# Designing a nanobody against a phage protein

An arginine near the start of our target, a phage protein, offers a positive charge and a long side chain to lean on. Around it lie a partly hydrophobic N-terminal loop, a short helix and several strands.

Target sequence: MFIRGNTYNAWAAKALDEECFTQEVENGCHIEVRAREREDGDIEVLLCVYTATGQCVAERTKQLPGAEWTVQDALKRGIDQAERIAGGESGRLPCADAHGHDDD

Starting nanobody: QVQLVESGGGLVQAGGSLRLSCAASGFIENIHQMNWFRRAPGKEREFVAAISSDDRRTFYTDSVQGRFTISRDHAKNTVSLQMNSLRPEDTAVYYCAALVQHSRGFNNYWGQGTRVTVSA

Here is the predicted structure of the unmutated complex.
């Protein structure tokens, strides 16, 4: 149905332990959030949203300071954000690219 | 469980070609995507190419676009990487990966890798 883009594929290239959340929400969107601790102690989060028809709405990463965040807190934040995006926060469907940019 | 076995690696001169193959076995019914990654000496593993389970979508890293082609043989449950116009910087261990969907998400399964050496 959908294929992973550059942001996901760069994430998947590393074999680090991670926490993962996936859900198919009511409108058929797939949301996926992954969070892990980097080697330097910071937390990185991957956020993905794809439509039921396989279009990428979001595929983004973010770094959070490890001194202020746990992996679990980062995951919860990413889940909340993914749910909002899937629910139409942007009002647009197509994903712009692996960096999460939209065409305006 | 998914088992992946790569083959086809070897030594080749720059400008040459190689074809890598990866056989998938075990619980393969929920494969979402097949991928190739590589790890060059002294570097981290990087993405090379992907193909969706329905073969309709492919994706390549910029450095191999136009030179490498990913394809699948559904009857044999194999994925191949045709590598043309090889360069010394393509020297790496190449890993096959299967992204498998299960009830709670997606996991990658990895092959052991096959070594490709491109001499100048």
């Amino acid at each position: 149905m959908f294929i992973r883009g550059n942001t996901y594929n760069a994430w998947a290239a590393k074999a680090l332990d991670e926490e993962c959340f996936t859900q198919e929400v009511e409108n058929g969107c797939h949301i996926e959030v992954r969070a892990r601790e980097r080697e330097d102690g910071d937390i990185e989060v991957l956020l993905c949203v794809y439509t039921a028809t396989g279009q990428c709405v979001a595929e983004r990463t973010k770094q959070l300071p490890g001194a202020e965040w746990t992996v679990q807190d980062a995951l919860k934040r990413g889940i909340d954000q993914a749910e909002r995006i899937a629910g139409g926060e942007s009002g647009r469907l197509p994903c712009a690219d692996a960096h999460g940019h939209d065409d305006d | 469980q998914v088992q992946l076995v790569e083959s086809g690696g070897g030594l080749v001169q720059a400008g040459g070609s190689l074809r890598l193959s990866c056989a998938a076995s075990g619980f393969i019914e929920n494969i979402h995507q097949m991928n190739w990654f590589r790890r060059a000496p002294g570097k981290e593993r990087e993405f090379v190419a992907a193909i969706s389970s329905d073969d309709r979508r492919t994706f390549y890293t910029d450095s191999v676009q136009g030179r490498f082609t990913i394809s699948r043989d559904h009857a044999k449950n194999t994925v191949s990487l045709q590598m043309n116009s090889l360069r010394p910087e393509d020297t790496a261990v190449y890993y096959c990966a299967a992204l498998v969907q299960h009830s709670r998400g997606f996991n990658n399964y990895w092959g052991q890798g096959t070594r490709v050496t491109v001499s100048a």

That arginine is target R4, initially contacted by binder Q33, L99 and F106. The binder's CDR loops cover the target's N terminus, while its framework meets the helix. Numbering is sequential along each chain.

All structures and outcomes here are computer predictions, unconfirmed by experiment. Each design edits the parent sequence, the best binder so far, and is compared with it.

## 1. Positions 32, 50 and 57

Problem: What follows from H to A at position 32 in CDR1, with A to K at position 50 and R to Y at position 57 in CDR2?

Solution: The design ranks far lower and is discarded. Binder H32 and R57 originally hydrogen-bond to the backbones of target F2 and G54, respectively. The edited binder cannot be placed reliably, so the cause is unresolved.

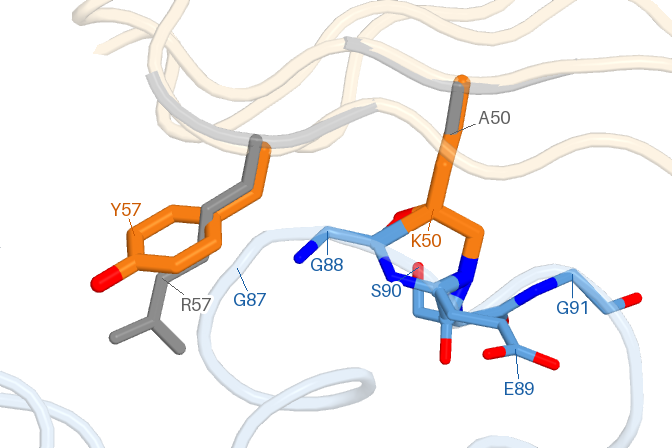
R to Y at position 57 and A to K at position 50 near target G87 to G91, with the old binder overlaid on the new pose (old side chains gray, new orange, target blue). Each close-up shows one of several predicted models, with close polar atoms joined by dashes; the description keeps to bonds found in a majority of the models.

## 2. Position 55

Problem: What does D to G at position 55 in CDR2 do?

Solution: The ranking barely moves, and the parent sequence stays. Neither residue consistently touches the target, though CDR3 loses contacts with target F2 and T22.

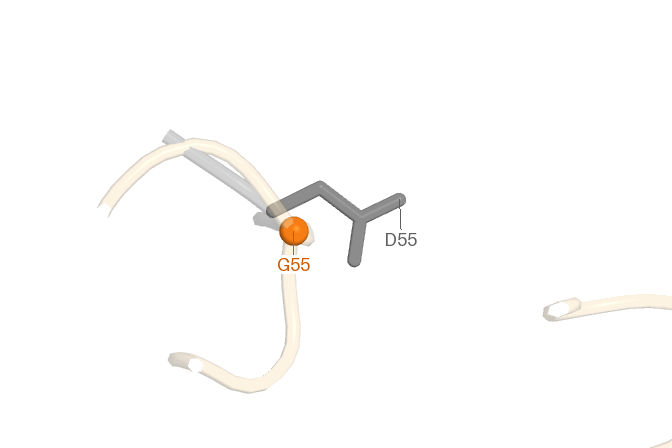
D to G at position 55, with no target residue close enough to show.

## 3. Position 57

Problem: How does R to Y at position 57 fare alone?

Solution: It underperforms in silico and is dropped. Arginine rests against target I3 and hydrogen-bonds to the G54 backbone. With tyrosine the pose becomes uncertain, suggesting that this parent sequence relies on those contacts.

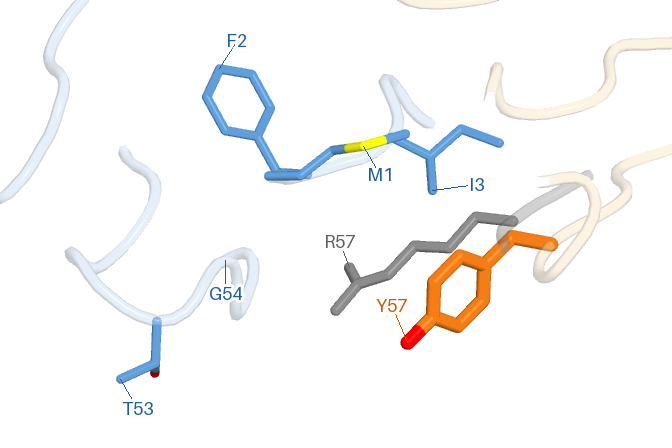
R to Y at position 57 near target I3, T53 and G54.

## 4. Positions 55, 56 and 99

Problem: What about D to G at position 55, R to G at position 56 and, in CDR3, L to E at position 99?

Solution: Predicted affinity increases, and this becomes the parent sequence. Binder L99 simply lies against target R4 and Y8. E99 keeps the Y8 packing, hydrogen-bonds to that tyrosine and forms a salt bridge with R4. Positions 55 and 56 make no lasting contact before or after, so glutamate is the likeliest contributor, though it is not tested alone.

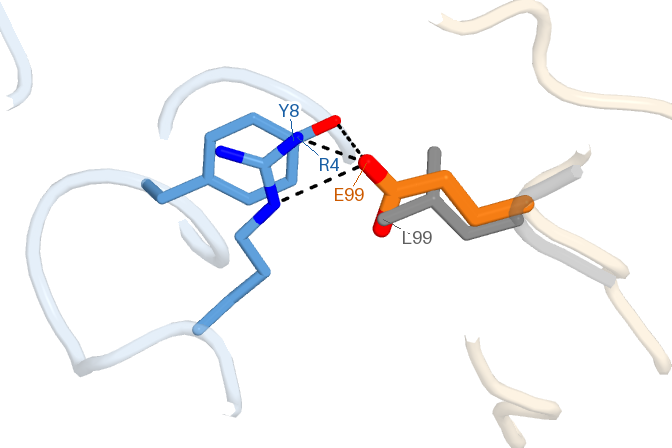
L to E at position 99 beside target R4 and Y8.

## 5. Positions 53 and 108

Problem: What comes of S to M at position 53 in CDR2 and N to L at position 108 in CDR3?

Solution: The design ranks about level, and neither edit is kept. Binder position 53 loses a faint contact with target M1, while position 108 grazes target A12 instead of Y8. Neither hydrophobic side chain appears to find much to cover.

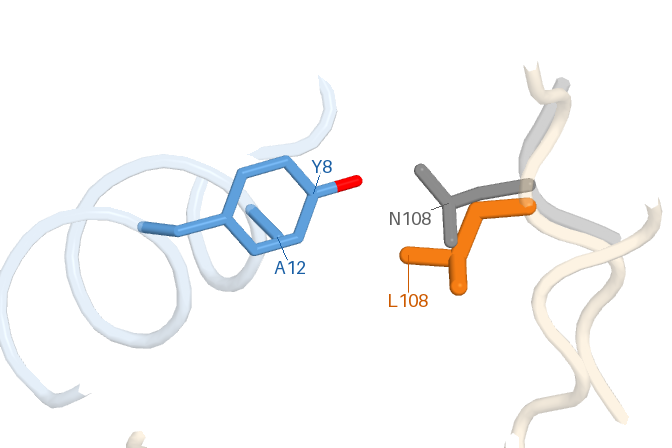
N to L at position 108 near target Y8 and A12.

## 6. Positions 32 and 57

Problem: How does H to N at position 32 combine with R to Y at position 57?

Solution: The pair outperforms the parent sequence in silico and is carried forward. Binder N32 preserves histidine's contacts with target F2 and adds packing against M1. Y57 stays against target I3 but gives up arginine's backbone hydrogen bonds. Elsewhere, binder Q33 gains a hydrogen bond to target N9, and binder W110 meets target A13. Given design 3, tyrosine's effect seems to depend on N32 or the edits from design 4.

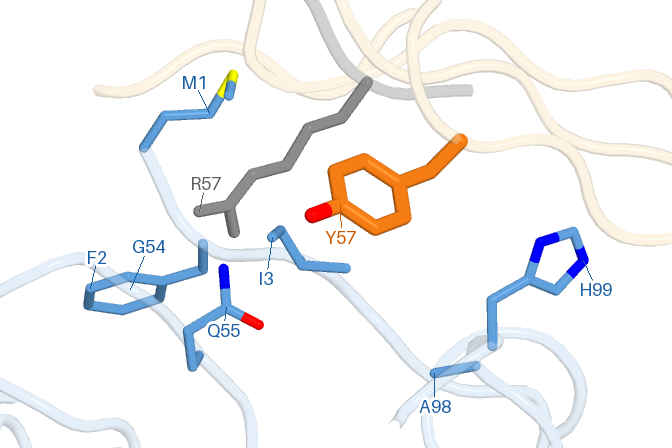
R to Y at position 57 near target M1, I3, G54 and Q55.

## 7. Positions 99 and 105

Problem: What happens in CDR3 with E to M at position 99 and G to E at position 105?

Solution: Predicted affinity decreases sharply, so the parent sequence stands. No dependable pose emerges. Methionine cannot reproduce glutamate's salt bridge to target R4, which may matter more than replacing binder G105, only just in reach of target T22.

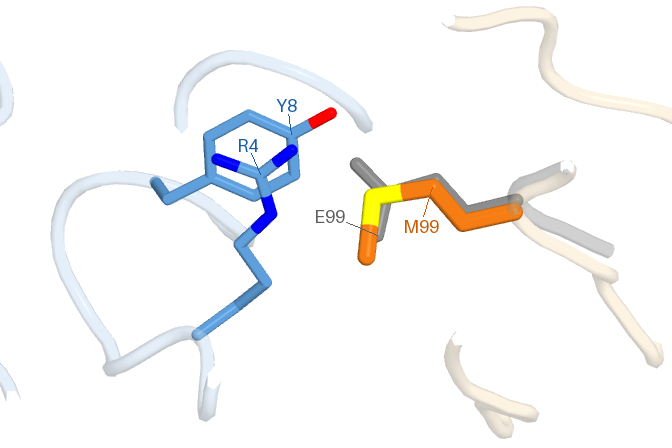
E to M at position 99 beside target R4 and Y8.

## 8. Positions 99 and 104

Problem: What do E to G at position 99 and R to G at position 104 do?

Solution: This design is expected to be a much weaker binder and is set aside. Its placement is unclear. Glycine removes the side chain that engages target R4 and Y8, and added flexibility could disturb the hydrogen bond from binder position 104's backbone to target T22.

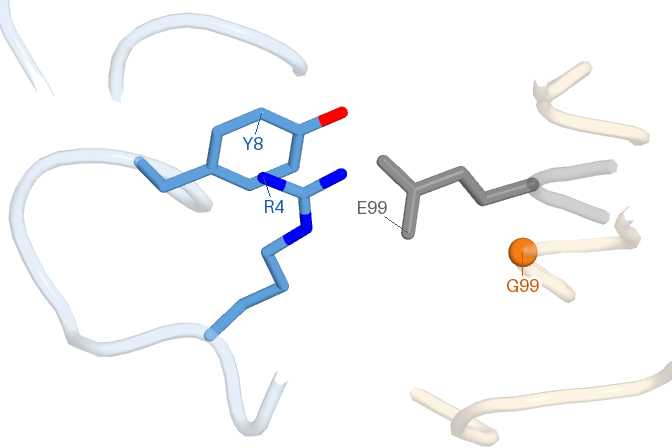
E to G at position 99 beside target R4 and Y8.

## 9. Positions 32, 53 and 59

Problem: How do N to D at position 32, S to Y at position 53 and F to P at position 59 fare?

Solution: They rank far lower and are not kept. Binder F59, in CDR2, covers target I3 and R4. Proline removes that aromatic surface and might distort the backbone, but without a trustworthy pose no single edit can be blamed.

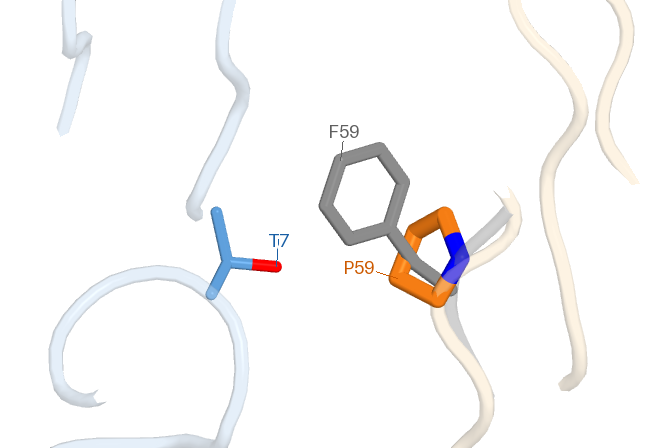
F to P at position 59 near target T7, with the old binder overlaid on the new pose.

## 10. Position 33

Problem: What is the effect of Q to L at position 33 in CDR1?

Solution: The edit is predicted to destabilize the complex greatly and is dropped. Binder Q33 lies against target R4 and hydrogen-bonds to N9. Leucine is similar in size but yields no settled pose, suggesting that the polar amide matters.

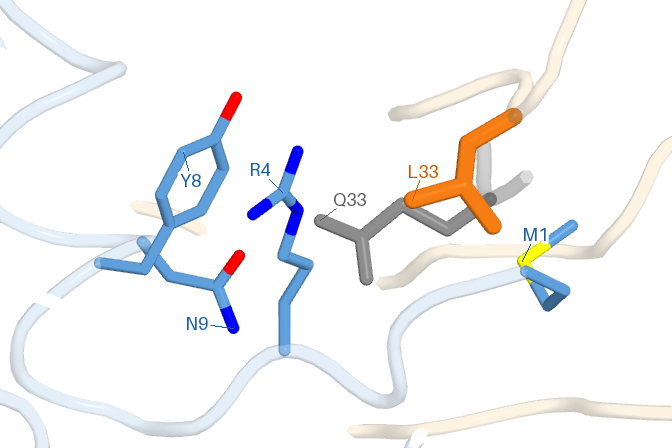
Q to L at position 33 near target R4, Y8 and N9.

## 11. Positions 33 and 53

Problem: What if Q to L at position 33 comes with S to G at position 53?

Solution: The design ranks far below the parent sequence, which stays. The pose is again uncertain. Trimming binder S53, which only brushes target M1, evidently cannot compensate for losing glutamine.

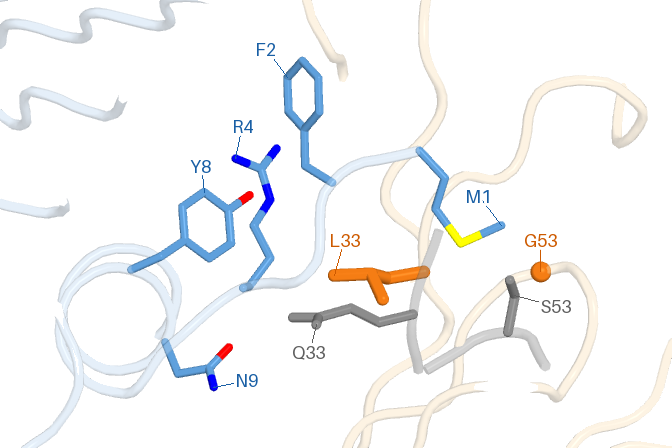
Q to L at position 33 and S to G at position 53 near target M1, R4 and N9.

## 12. Positions 33, 104 and 106

Problem: What follows from Q to D at position 33, R to S at position 104 and F to N at position 106?

Solution: The design underperforms badly in silico and is discarded. Shorter aspartate may not reach target N9, and asparagine lacks the ring that binder F106 sets against target F2. With no reliable pose, both explanations are tentative.

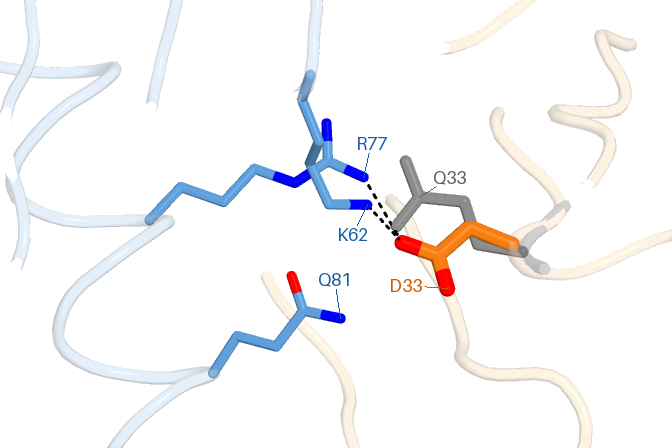
Q to D at position 33 near target K62, R77 and Q81, with the old binder overlaid on the new pose.

## 13. Position 32

Problem: What does N to R at position 32 do?

Solution: Predicted affinity decreases steeply, so N32 stays. Asparagine sits against target M1 and F2, hydrogen-bonding to the F2 backbone. Arginine leaves the pose unresolved and may be too long or too charged for this spot.

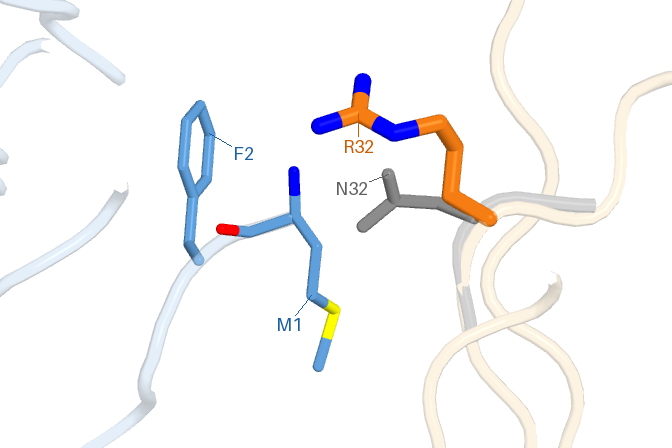
N to R at position 32 near target M1 and F2, with the old binder overlaid on the new pose.

## 14. Positions 32, 59 and 104

Problem: What about N to W at position 32, F to Y at position 59 and R to N at position 104?

Solution: The combination ranks far lower and is abandoned. Tryptophan could crowd target M1 and F2, or tyrosine's hydroxyl could disturb packing near target I3 and R4. The predicted placement is too doubtful to tell.

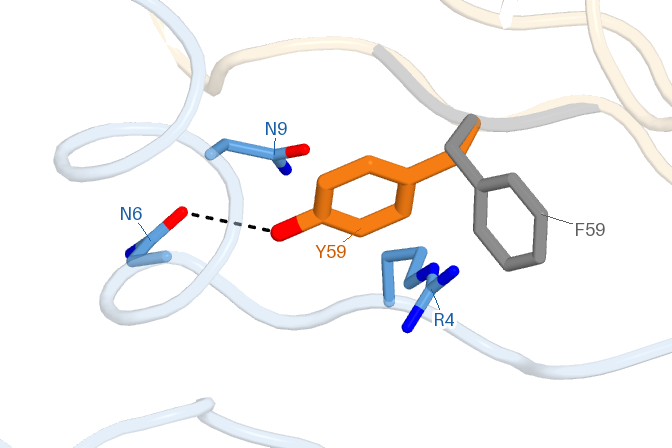
F to Y at position 59 near target R4, N6 and N9, with the old binder overlaid on the new pose.

## 15. Positions 53 and 99

Problem: How does S to M at position 53 pair with E to F at position 99?

Solution: A much weaker binder is expected, and the parent sequence remains. No clear pose appears. M53 is tolerated in design 5, so suspicion falls on bulky phenylalanine, which cannot make glutamate's polar bonds to target R4 and Y8.

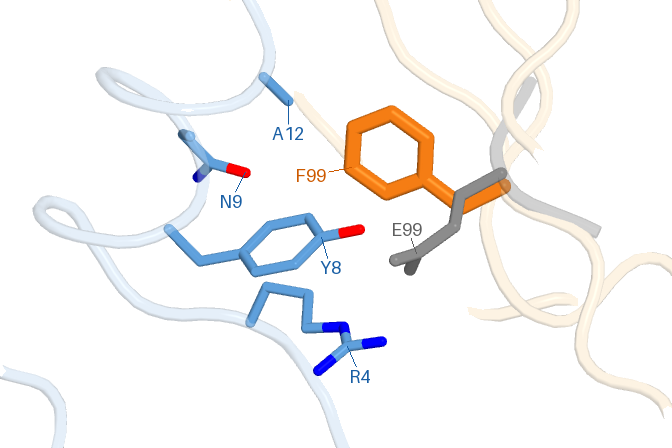
E to F at position 99 near target R4, Y8, N9 and A12.

## 16. Position 105

Problem: What is the effect of G to I at position 105?

Solution: The edit is predicted to stabilize the complex and joins the parent sequence. Glycine skims target T22, and isoleucine only skims C20 and T22, so local contacts explain little. Elsewhere, binder F47 gains packing against target N6, while binder N32 loses it against target F2. Replacing flexible glycine may steady CDR3.

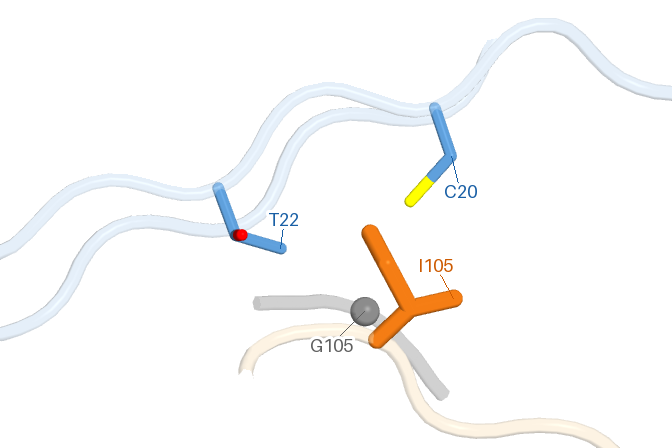
G to I at position 105 near target C20 and T22.

## 17. Positions 57, 104 and 105

Problem: What comes of Y to N at position 57, R to Q at position 104 and I to E at position 105?

Solution: Predicted affinity is essentially unchanged, and the edits are not adopted. Binder N57 still meets target I3, without tyrosine's hydrogen bond to target Q55. Binder Q104 keeps the bond to target T22, which uses the binder's backbone, and E105 remains peripheral.

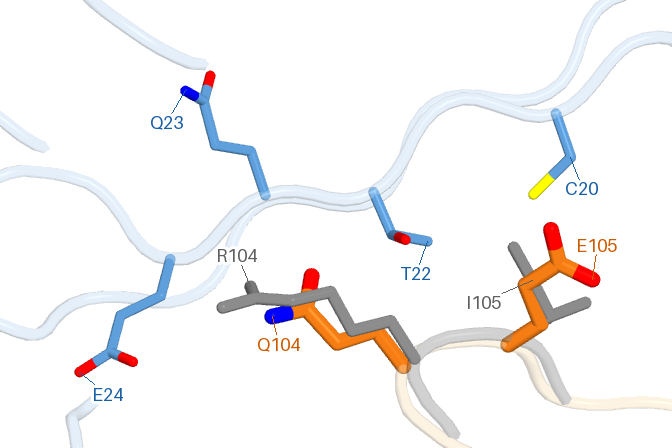
R to Q at position 104 and I to E at position 105 near target C20, T22, Q23 and E24.

## 18. Positions 29 and 101

Problem: What happens with E to G at position 29 in CDR1 and Q to L at position 101 in CDR3?

Solution: The design roughly ties with the parent sequence, which is retained. Neither position holds a lasting target contact before or after, although some contacts shift elsewhere.

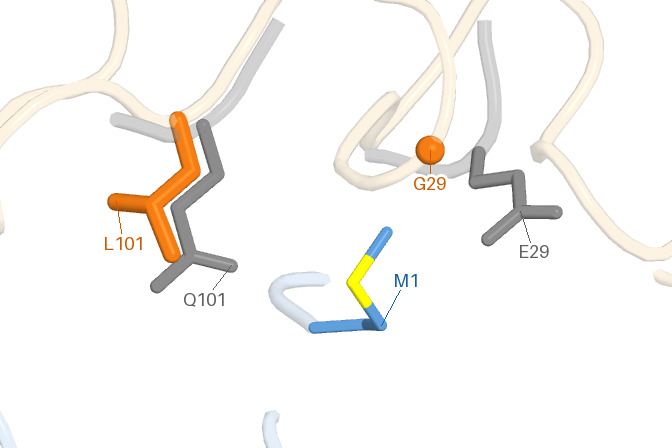
E to G at position 29 and Q to L at position 101, shown with target M1.

## What this target wants

Design 16 is the overall best, ranking far higher than the start with a confidently predicted interface. It carries N32, G55, G56, Y57, E99 and I105.

Final sequence: QVQLVESGGGLVQAGGSLRLSCAASGFIENINQMNWFRRAPGKEREFVAAISSDGGYTFYTDSVQGRFTISRDHAKNTVSLQMNSLRPEDTAVYYCAAEVQHSRIFNNYWGQGTRVTVSA

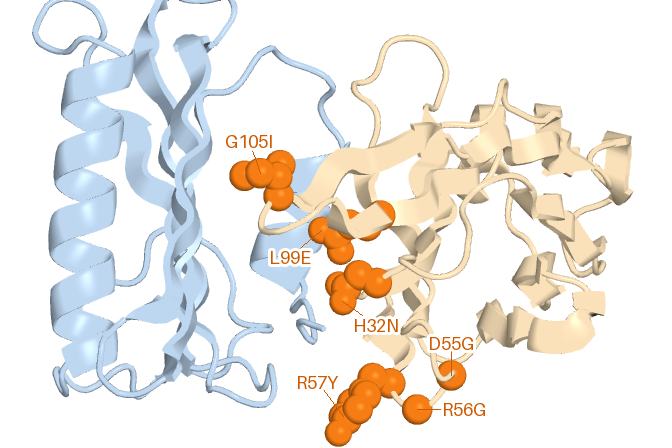
The final complex, with the target pale blue, the binder pale orange and side chains that differ from the start as orange spheres.

The predictions favor polar partners around target R4: glutamate at binder position 99 for R4 and Y8, and glutamine at position 33 for R4 and N9. At position 32, they favor a modestly sized side chain, such as asparagine, that hydrogen-bonds to the target's F2 backbone.

Aromatic packing surrounds this core. Binder Y57, F59 and F106 cover target F2 to R4, while framework residues F37, F47 and W110, never edited, meet the helix. There is apparently some freedom at binder positions 57, 104 and 105, where asparagine, glutamine and glutamate together do about as well.

The predictions argue most directly against leucine at position 33 and arginine at position 32. Replacing E99, F59 or F106 also looks risky, although that evidence comes only from combined edits.